# Fitting a minibinder to the helical face of an MPN domain

The surface covered by this binder was a largely hydrophobic patch on an MPN domain-containing protein from Luteitalea sp. Two helical stretches of the target presented several leucines and a phenylalanine, with polar and charged side chains around the rim.

Target sequence: MMLRELVLSYRPVRDADDRPMCLGVQAVLEPADAVRFLVPLLAAKPHEVIGGLYVNTRRHVLGWRLLARGTLDTAILTPREALQPALLVNASAFLIAHSHPSGVCDPSSHDIALTRRLKQAAALFEIDLFDHLVIGVDGQWSSLRNLGFL

Starting binder, 93 residues: GSDELIEALEELLEENPDVFIAIVRRARRVLKKAKKAGNDEKIRSIASLVANLLLGVPPDDDDVSFDFDVNDDGNVVLDLSVGDRRKRIEIPV

Predicted starting complex, target first:
Amino acid sequence: MMLRELVLSYRPVRDADDRPMCLGVQAVLEPADAVRFLVPLLAAKPHEVIGGLYVNTRRHVLGWRLLARGTLDTAILTPREALQPALLVNASAFLIAHSHPSGVCDPSSHDIALTRRLKQAAALFEIDLFDHLVIGVDGQWSSLRNLGFL
Amino acid sequence: GSDELIEALEELLEENPDVFIAIVRRARRVLKKAKKAGNDEKIRSIASLVANLLLGVPPDDDDVSFDFDVNDDGNVVLDLSVGDRRKRIEIPV
Repeated sequence: MMLRELVLSYRPVRDADDRPMCLGVQAVLEPADAVRFLVPLLAAKPHEVIGGLYVNTRRHVLGWRLLARGTLDTAILTPREALQPALLVNASAFLIAHSHPSGVCDPSSHDIALTRRLKQAAALFEIDLFDHLVIGVDGQWSSLRNLGFL
Repeated sequence: GSDELIEALEELLEENPDVFIAIVRRARRVLKKAKKAGNDEKIRSIASLVANLLLGVPPDDDDVSFDFDVNDDGNVVLDLSVGDRRKRIEIPV
């Protein structure tokens, strides 16, 4: 099953060689399940980008959406950007992933606070923001859930 | 201004009905639960989130009030206030 971007319609996500990106897993049960396809997708980006990975109640991937470019900021990434795709595809849960082109994959206090605010907003609509993945260079990554911040 | 927000709501209804319906349908369900529980703080939080989702209104904009309720018929009632202007829409969902 290929990774798909959420737009008004679906389209295949493509890698650097213009090939459809395949998930390699049916369900995202642990951070590593998502990392195997999100690290190749995000680590090569020259700028900080943020995306959402939306799943159903069985953690099967419904789709992927680029949510913002640039630094994480409440003005750039609000509940509107994160939750509209979730509602359109009837997701029960999602994670966000962002790249740090500087290579540091430790979450900042801003990353933690933003993630908690989005989780609280999503919970009002019974949607679970279950992780935030910070992706650095050379395949390095961290999970806010694994670090105990969610 | 107030006229711009009301026009934005009307344009969303006309141009992007799937987005509007998805938001309102979920909002109706969670609002009914919060109202049944008597949780006034949660009702206000849901209304603020709906305003952000539909119109991009920041949650702490003091000049904008967005009230969201479910009437006895089960219809969603939207009540948008900007300054002295008010728009009320009842939506069967």

The binder's second helix ran across the target's L87, L88, N90, F125 and E126, while its third met P79, R80, L83, Q84, A121, L124 and F125. All structures and outcomes here came from computational prediction, not from measurement. Each design was made from, and compared with, the best one so far, called the parent sequence. Mutations always refer to the binder.

## R26K, L53V and L55E

Together, R26K, L53V and L55E sharply reduced predicted binding, and the complex could not be modelled reliably. In helix 2, R26 had rested against the target's L87 and F125 while hydrogen bonding to N90 and the F125 backbone. In helix 3, L53 had lain against R80 and F125, and L55 had grazed R80. Lysine offers fewer hydrogen-bonding options than arginine, and valine has less reach than leucine, so either could have mattered.

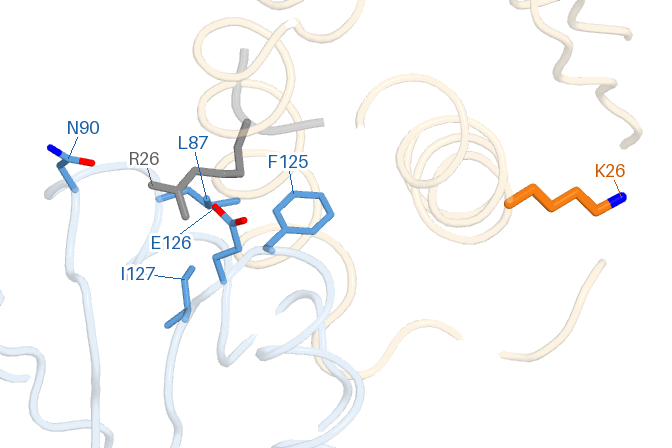
R26K laid onto the parent's pose near the target's L87, N90, F125 and E126, with the old side chain gray, the new one orange and target residues blue. Each close-up shows one of several predicted models, with close polar atoms joined by dashes; the discussion ignores those that don't recur across predictions.

## V50T

The modelled interface improved with V50T. This helix 3 valine had packed against the target's F125, whereas threonine, similar in shape but with a hydroxyl in place of a methyl, only brushed the ring. The lighter contact did not explain the gain. T50 was carried forward.

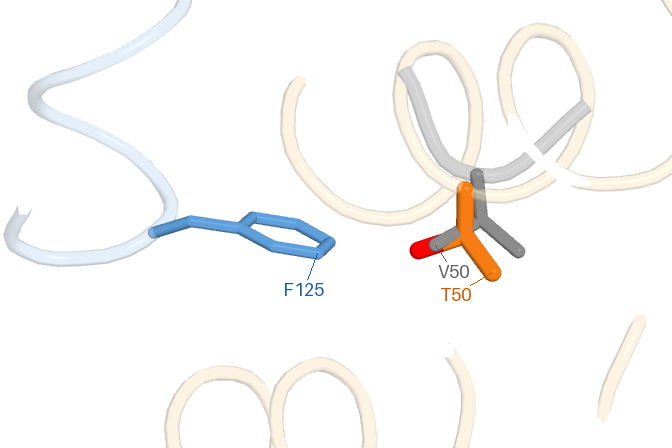
V50T beside the target's F125.

## E15N, A22V and I23S

Combining E15N, A22V and I23S made the modelled interaction much weaker and left the binder's placement uncertain. E15 in helix 1 had made no consistent contact, but in helix 2, A22 had sat against the target's L87 and I23 against Q84. Valine may have crowded a close fit, or serine may have removed useful nonpolar surface.

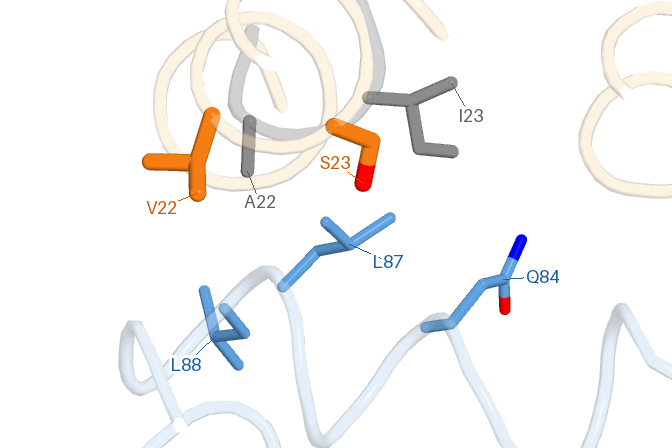
A22V and I23S laid onto the parent's pose near the target's Q84, L87 and L88.

## S45G

S45G left predicted binding essentially unchanged. The helix 3 serine had leaned on the target's L124, and glycine kept only a trace of that contact. The side chain apparently contributed little, and the parent sequence stayed as it was.

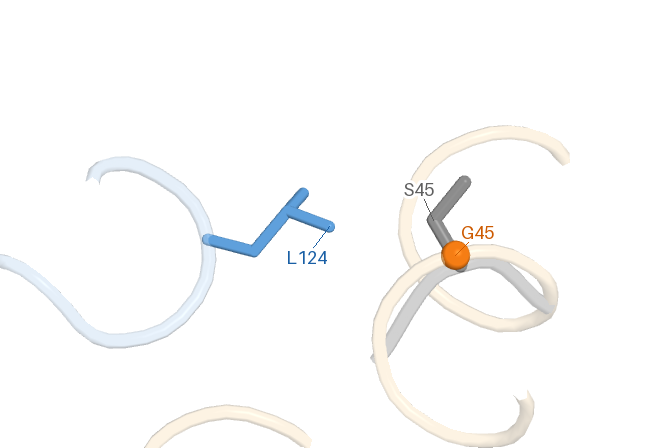
S45G next to the target's L124.

## I23Y

With I23Y, the modelled interface deteriorated badly. Tyrosine kept the isoleucine's packing against the target's Q84, added a hydrogen bond to it and reached L87. The binder's R26 also gained contacts with A91 and I127. However, the binder's A22 lost L87, L49 lost L83, and N52 lost its hydrogen bond to the R80 backbone. The large ring probably shifted both helices, buying local contacts at the expense of the overall fit.

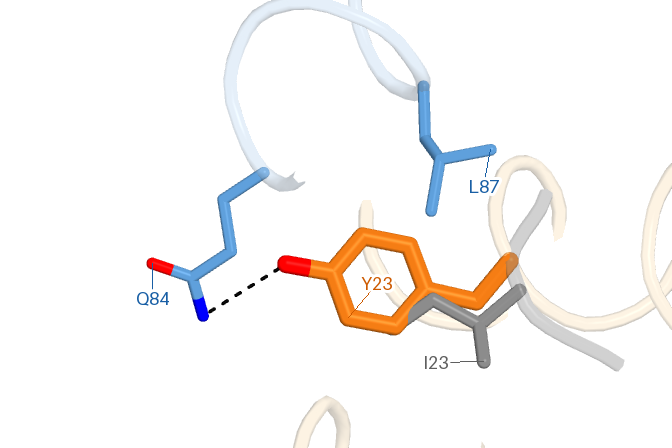
I23Y with the target's Q84 and L87.

## V19Y, R26V and L54F

Predicted binding fell steeply with V19Y, R26V and L54F, and no dependable binding pose emerged. V19 in helix 2 had nestled against the target's Q84 and L88, and L54 in helix 3 had skimmed R80. Valine at 26 could not reproduce the arginine's side-chain hydrogen bonds, a plausible cause, though the new aromatic rings may also have been hard to accommodate.

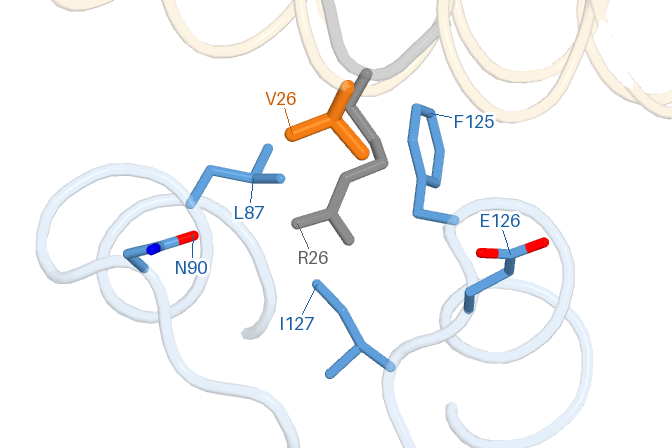
R26V near the target's L87, N90, F125, E126 and I127.

## N16V, R26L and L53E

The design carrying N16V, R26L and L53E had a far weaker modelled interaction, with no trustworthy arrangement of the chains. N16, in a loop, had lacked any lasting target contact. Leucine at 26 retained hydrophobic character but gave up the arginine's polar end, while glutamate at 53 put a charge where leucine had met the target's F125. Both were plausible liabilities.

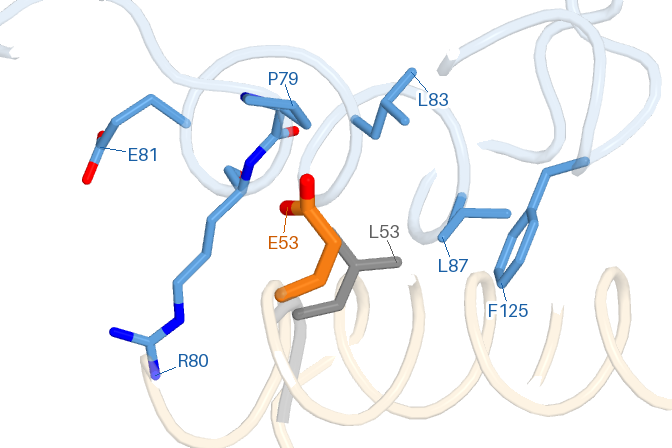
L53E laid onto the parent's pose among the target's P79, R80, L83, L87 and F125.

## D18L, V30H and N52V

D18L, V30H and N52V greatly reduced predicted binding, leaving the pose unresolved. In helix 2, D18 had only brushed the target's L88, while V30 had fitted against F125 and E126. N52 in helix 3 had hydrogen bonded to the R80 backbone. Histidine may have been too large or polar for its place, and valine has no amide to stand in for asparagine's.

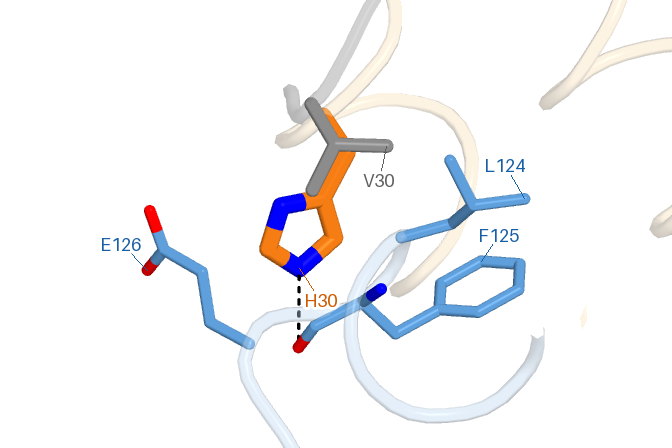
V30H near the target's L124, F125 and E126.

## K42W

The modelled interaction got weaker with K42W. The helix 3 lysine had lain along the target's L124, and tryptophan instead hydrogen bonded to that residue's backbone. The binder's I23 gained packing with L87 and K33 with E126, but A22 lost L87, I46 lost L124 and R29 lost its salt bridge to E126. As at position 23, a bulky ring seemed to unsettle the surrounding fit.

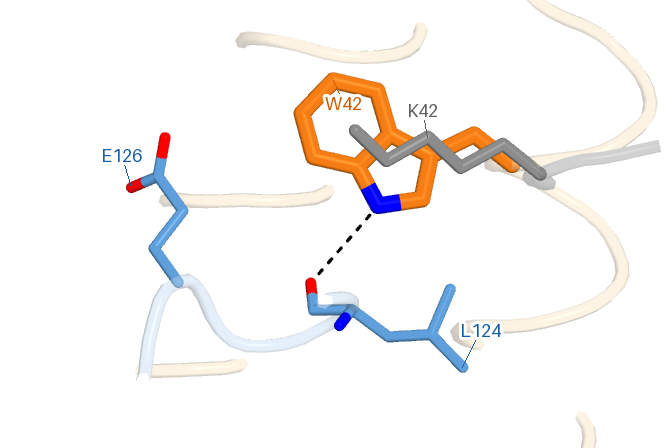
K42W beside the target's L124 and E126.

## L54S

L54S alone caused a large drop in predicted binding. Both leucine and serine made only glancing contact with the target's R80, yet the binder's L49 lost L83 and N52 lost its hydrogen bond to the R80 backbone. L54 may have supported helix 3 from within the binder, positioning the neighbours that met the target.

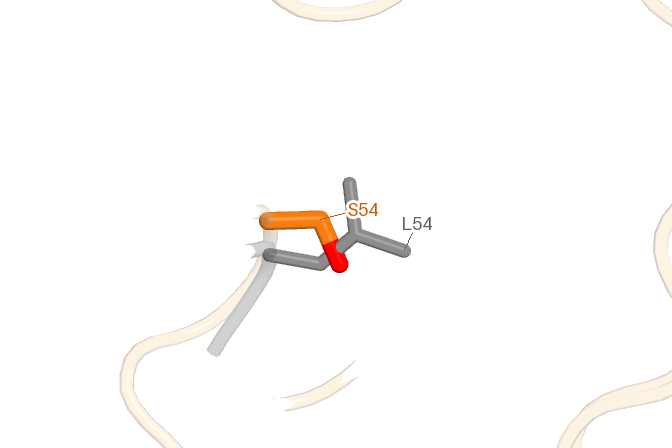
L54S, with no target residue close enough to be drawn.

## L12F, V19L and V77I

Predicted binding improved when L12F, V19L and V77I were introduced together. Phenylalanine at 12 brought helix 1 into faint contact with the target's R80 and Q84, where leucine had made no regular contact. L19 met Q84 and L88 as valine had, perhaps filling the space better. Position 77, in strand 2, stayed off the interface. No mutation could be credited individually, and all three joined T50 in the parent sequence.

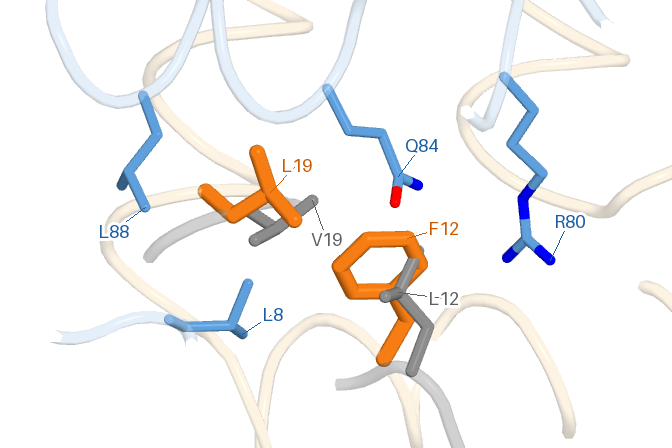
V19L and L12F with the target's L8, R80, Q84 and L88.

## D18E, K33L and L53I

D18E, K33L and L53I made no appreciable difference to the modelled interface. The longer E18 settled against the target's L88, while L33 in helix 2 gave up lysine's salt bridge to E126. I53 preserved the backbone hydrogen bonds to R80 and Q84 and the F125 contact, trading packing against R80 for L83 and L87. The binder's I23 also reached L87. Gains and losses may have cancelled, and these mutations were not kept.

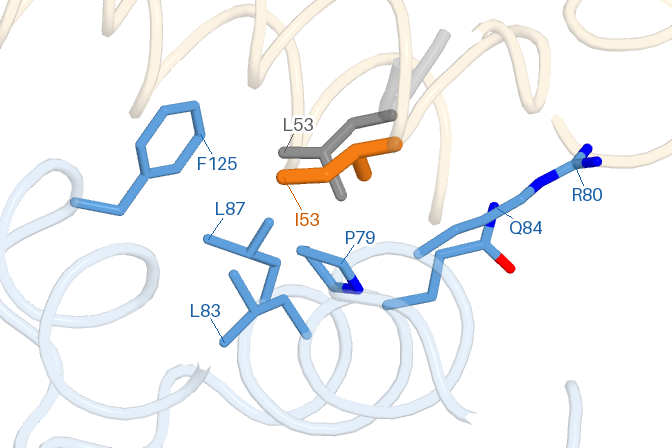
L53I among the target's P79, R80, L83, Q84, L87 and F125.

## F12N, L19D and N52D

The modelled interface deteriorated severely with F12N, L19D and N52D. N12 fell out of contact, and D19 kept only a slight touch on the target's L88, where leucine had covered both Q84 and L88. D52 still hydrogen bonded to R80 through its own backbone but lost the bond to R80's backbone, consistent with aspartate lacking asparagine's side-chain donor. The binder's L49 also lost P79. Reduced nonpolar cover and the missing bond may both have contributed.

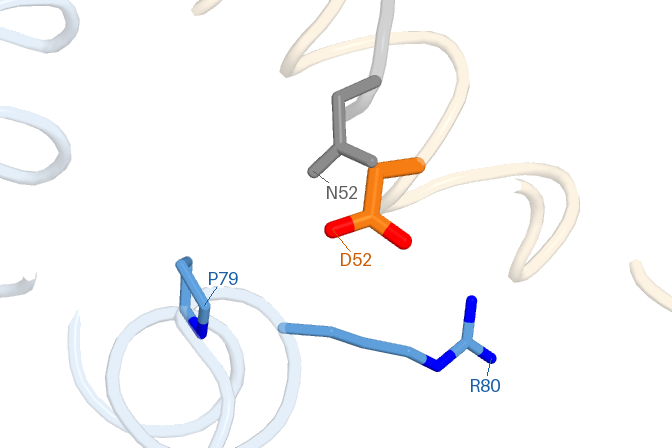
N52D beside the target's P79 and R80.

## S45G in the updated parent sequence

Tried again, S45G left the modelled interaction about as strong as before. Contact with the target's L124 once more faded without an evident cost, and serine was retained.

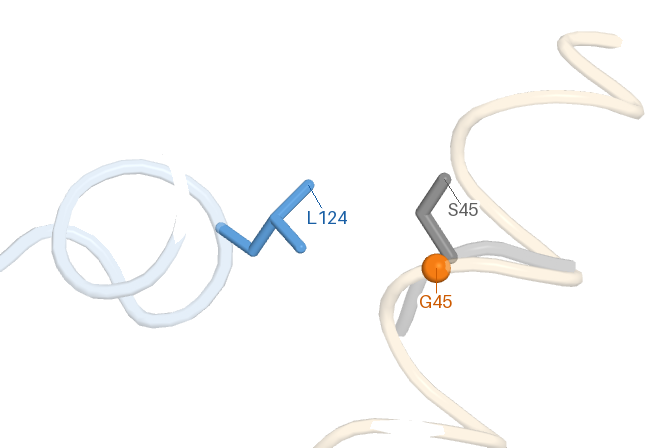
S45G and the target's L124 in the updated parent sequence.

## A27V, K33R and L55K

A27V, K33R and L55K lowered predicted binding substantially. V27 in helix 2 still met the target's F125, and R33 kept the E126 salt bridge while adding packing. K55 lost leucine's light contact with R80. Elsewhere, the binder's L49 lost P79, and both N52 and L53 lost hydrogen bonding to R80. Extra bulk against F125, or a positive charge near R80, might have displaced helix 3.

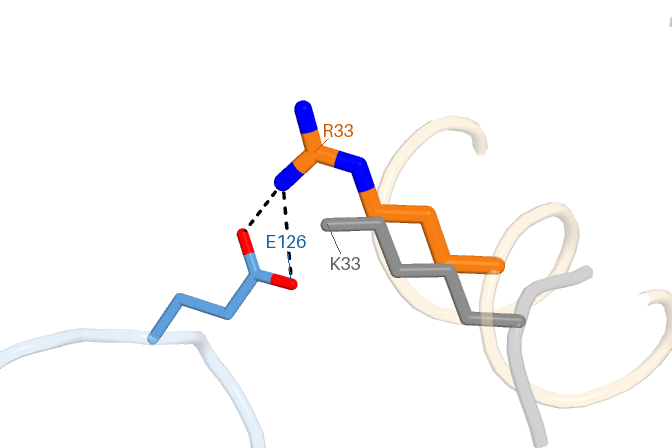
K33R next to the target's E126.

## L19W, A27F and L53M

A much weaker modelled interaction followed L19W, A27F and L53M, with no credible docking of the binder. L19 had fitted against the target's Q84 and L88, and both A27 and L53 had met F125. All the replacements were hydrophobic, which suggests a problem of shape, perhaps too little room for the rings at 19 and 27.

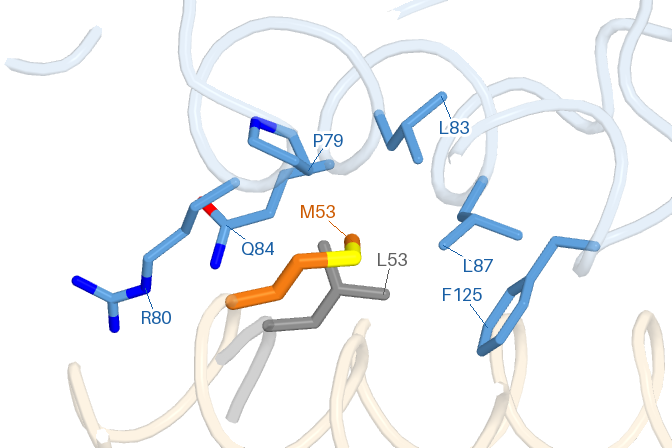
L53M laid onto the parent's pose among the target's P79, R80, L83, Q84, L87 and F125.

## L19Y, L49E and L54E

With L19Y, L49E and L54E, predicted binding was heavily reduced and the pose could not be established. L49 in helix 3 had sat among the target's P79, L83, L124 and F125, an unfavorable setting for a carboxylate. The design also put a ring against the Q84 and L88 site and replaced the sensitive L54, so the cause was not isolated.

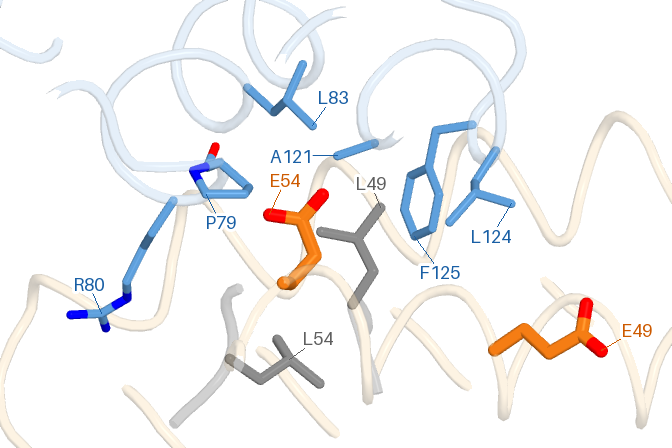
L49E and L54E laid onto the parent's pose near the target's P79, R80, L83, A121, L124 and F125.

## D60E

Predicted binding held steady with D60E. Neither acidic side chain at this loop position engaged the target consistently, and the mutation was not carried forward.

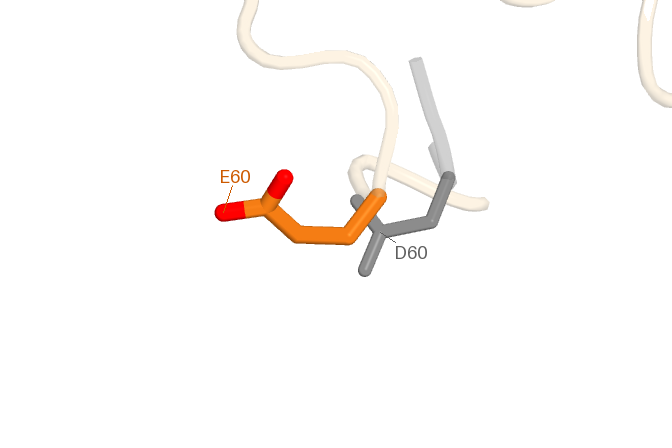
D60E, with no target residue near enough to be drawn.

## The resulting binder

The best design carried L12F, V19L, V50T and V77I. Its predicted binding was greatly improved over the start, and its interface was modelled with confidence. It included a salt bridge from the binder's E15 to the target's R4.

Final sequence: GSDELIEALEEFLEENPDLFIAIVRRARRVLKKAKKAGNDEKIRSIASLTANLLLGVPPDDDDVSFDFDVNDDGNVILDLSVGDRRKRIEIPV

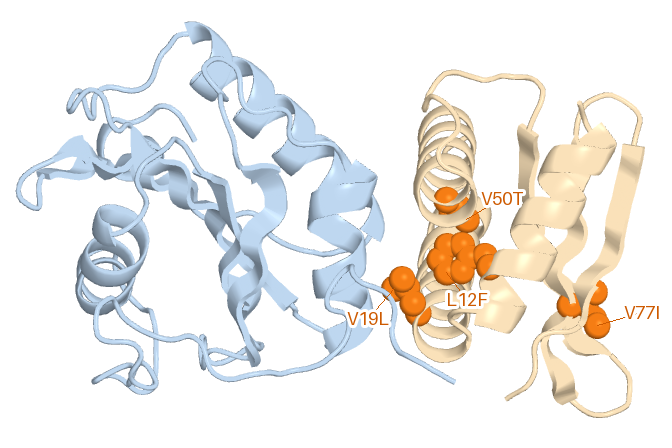
The final complex, with the target pale blue, the binder pale orange and side chains that differ from the start as orange spheres.

## What this target wants from a binder

The predictions favored compact hydrophobic packing around the target's L83, L87, L124 and F125. The binder supplied it with L49 and L53, flanked by I46 and V30 and by small alanines at 22 and 27. Leucine at 19 suited the Q84 and L88 edge, isoleucine beat tyrosine at 23, and threonine beat valine at 50. L54 was worth keeping despite its minimal target contact.

At the rim, the best models had R26 bonding to the target's N90 and F125 backbone, N52 bonding to the R80 backbone, and R29 and K33 pairing with E126. Every design that replaced R26 or N52 fared much worse, though always with other mutations present. Binder positions 45 and 60 tolerated the changes tried, as did 18, 33 and 53 in one combination.

The predictions argued against large aromatics at binder positions 23 and 42 and against serine at 54. Less directly, they discouraged rings at 19 and 27 and acidic side chains at 19, 49, 52 and 53. Overall, they favored modest changes that kept both helices seated over new contacts that cost existing ones.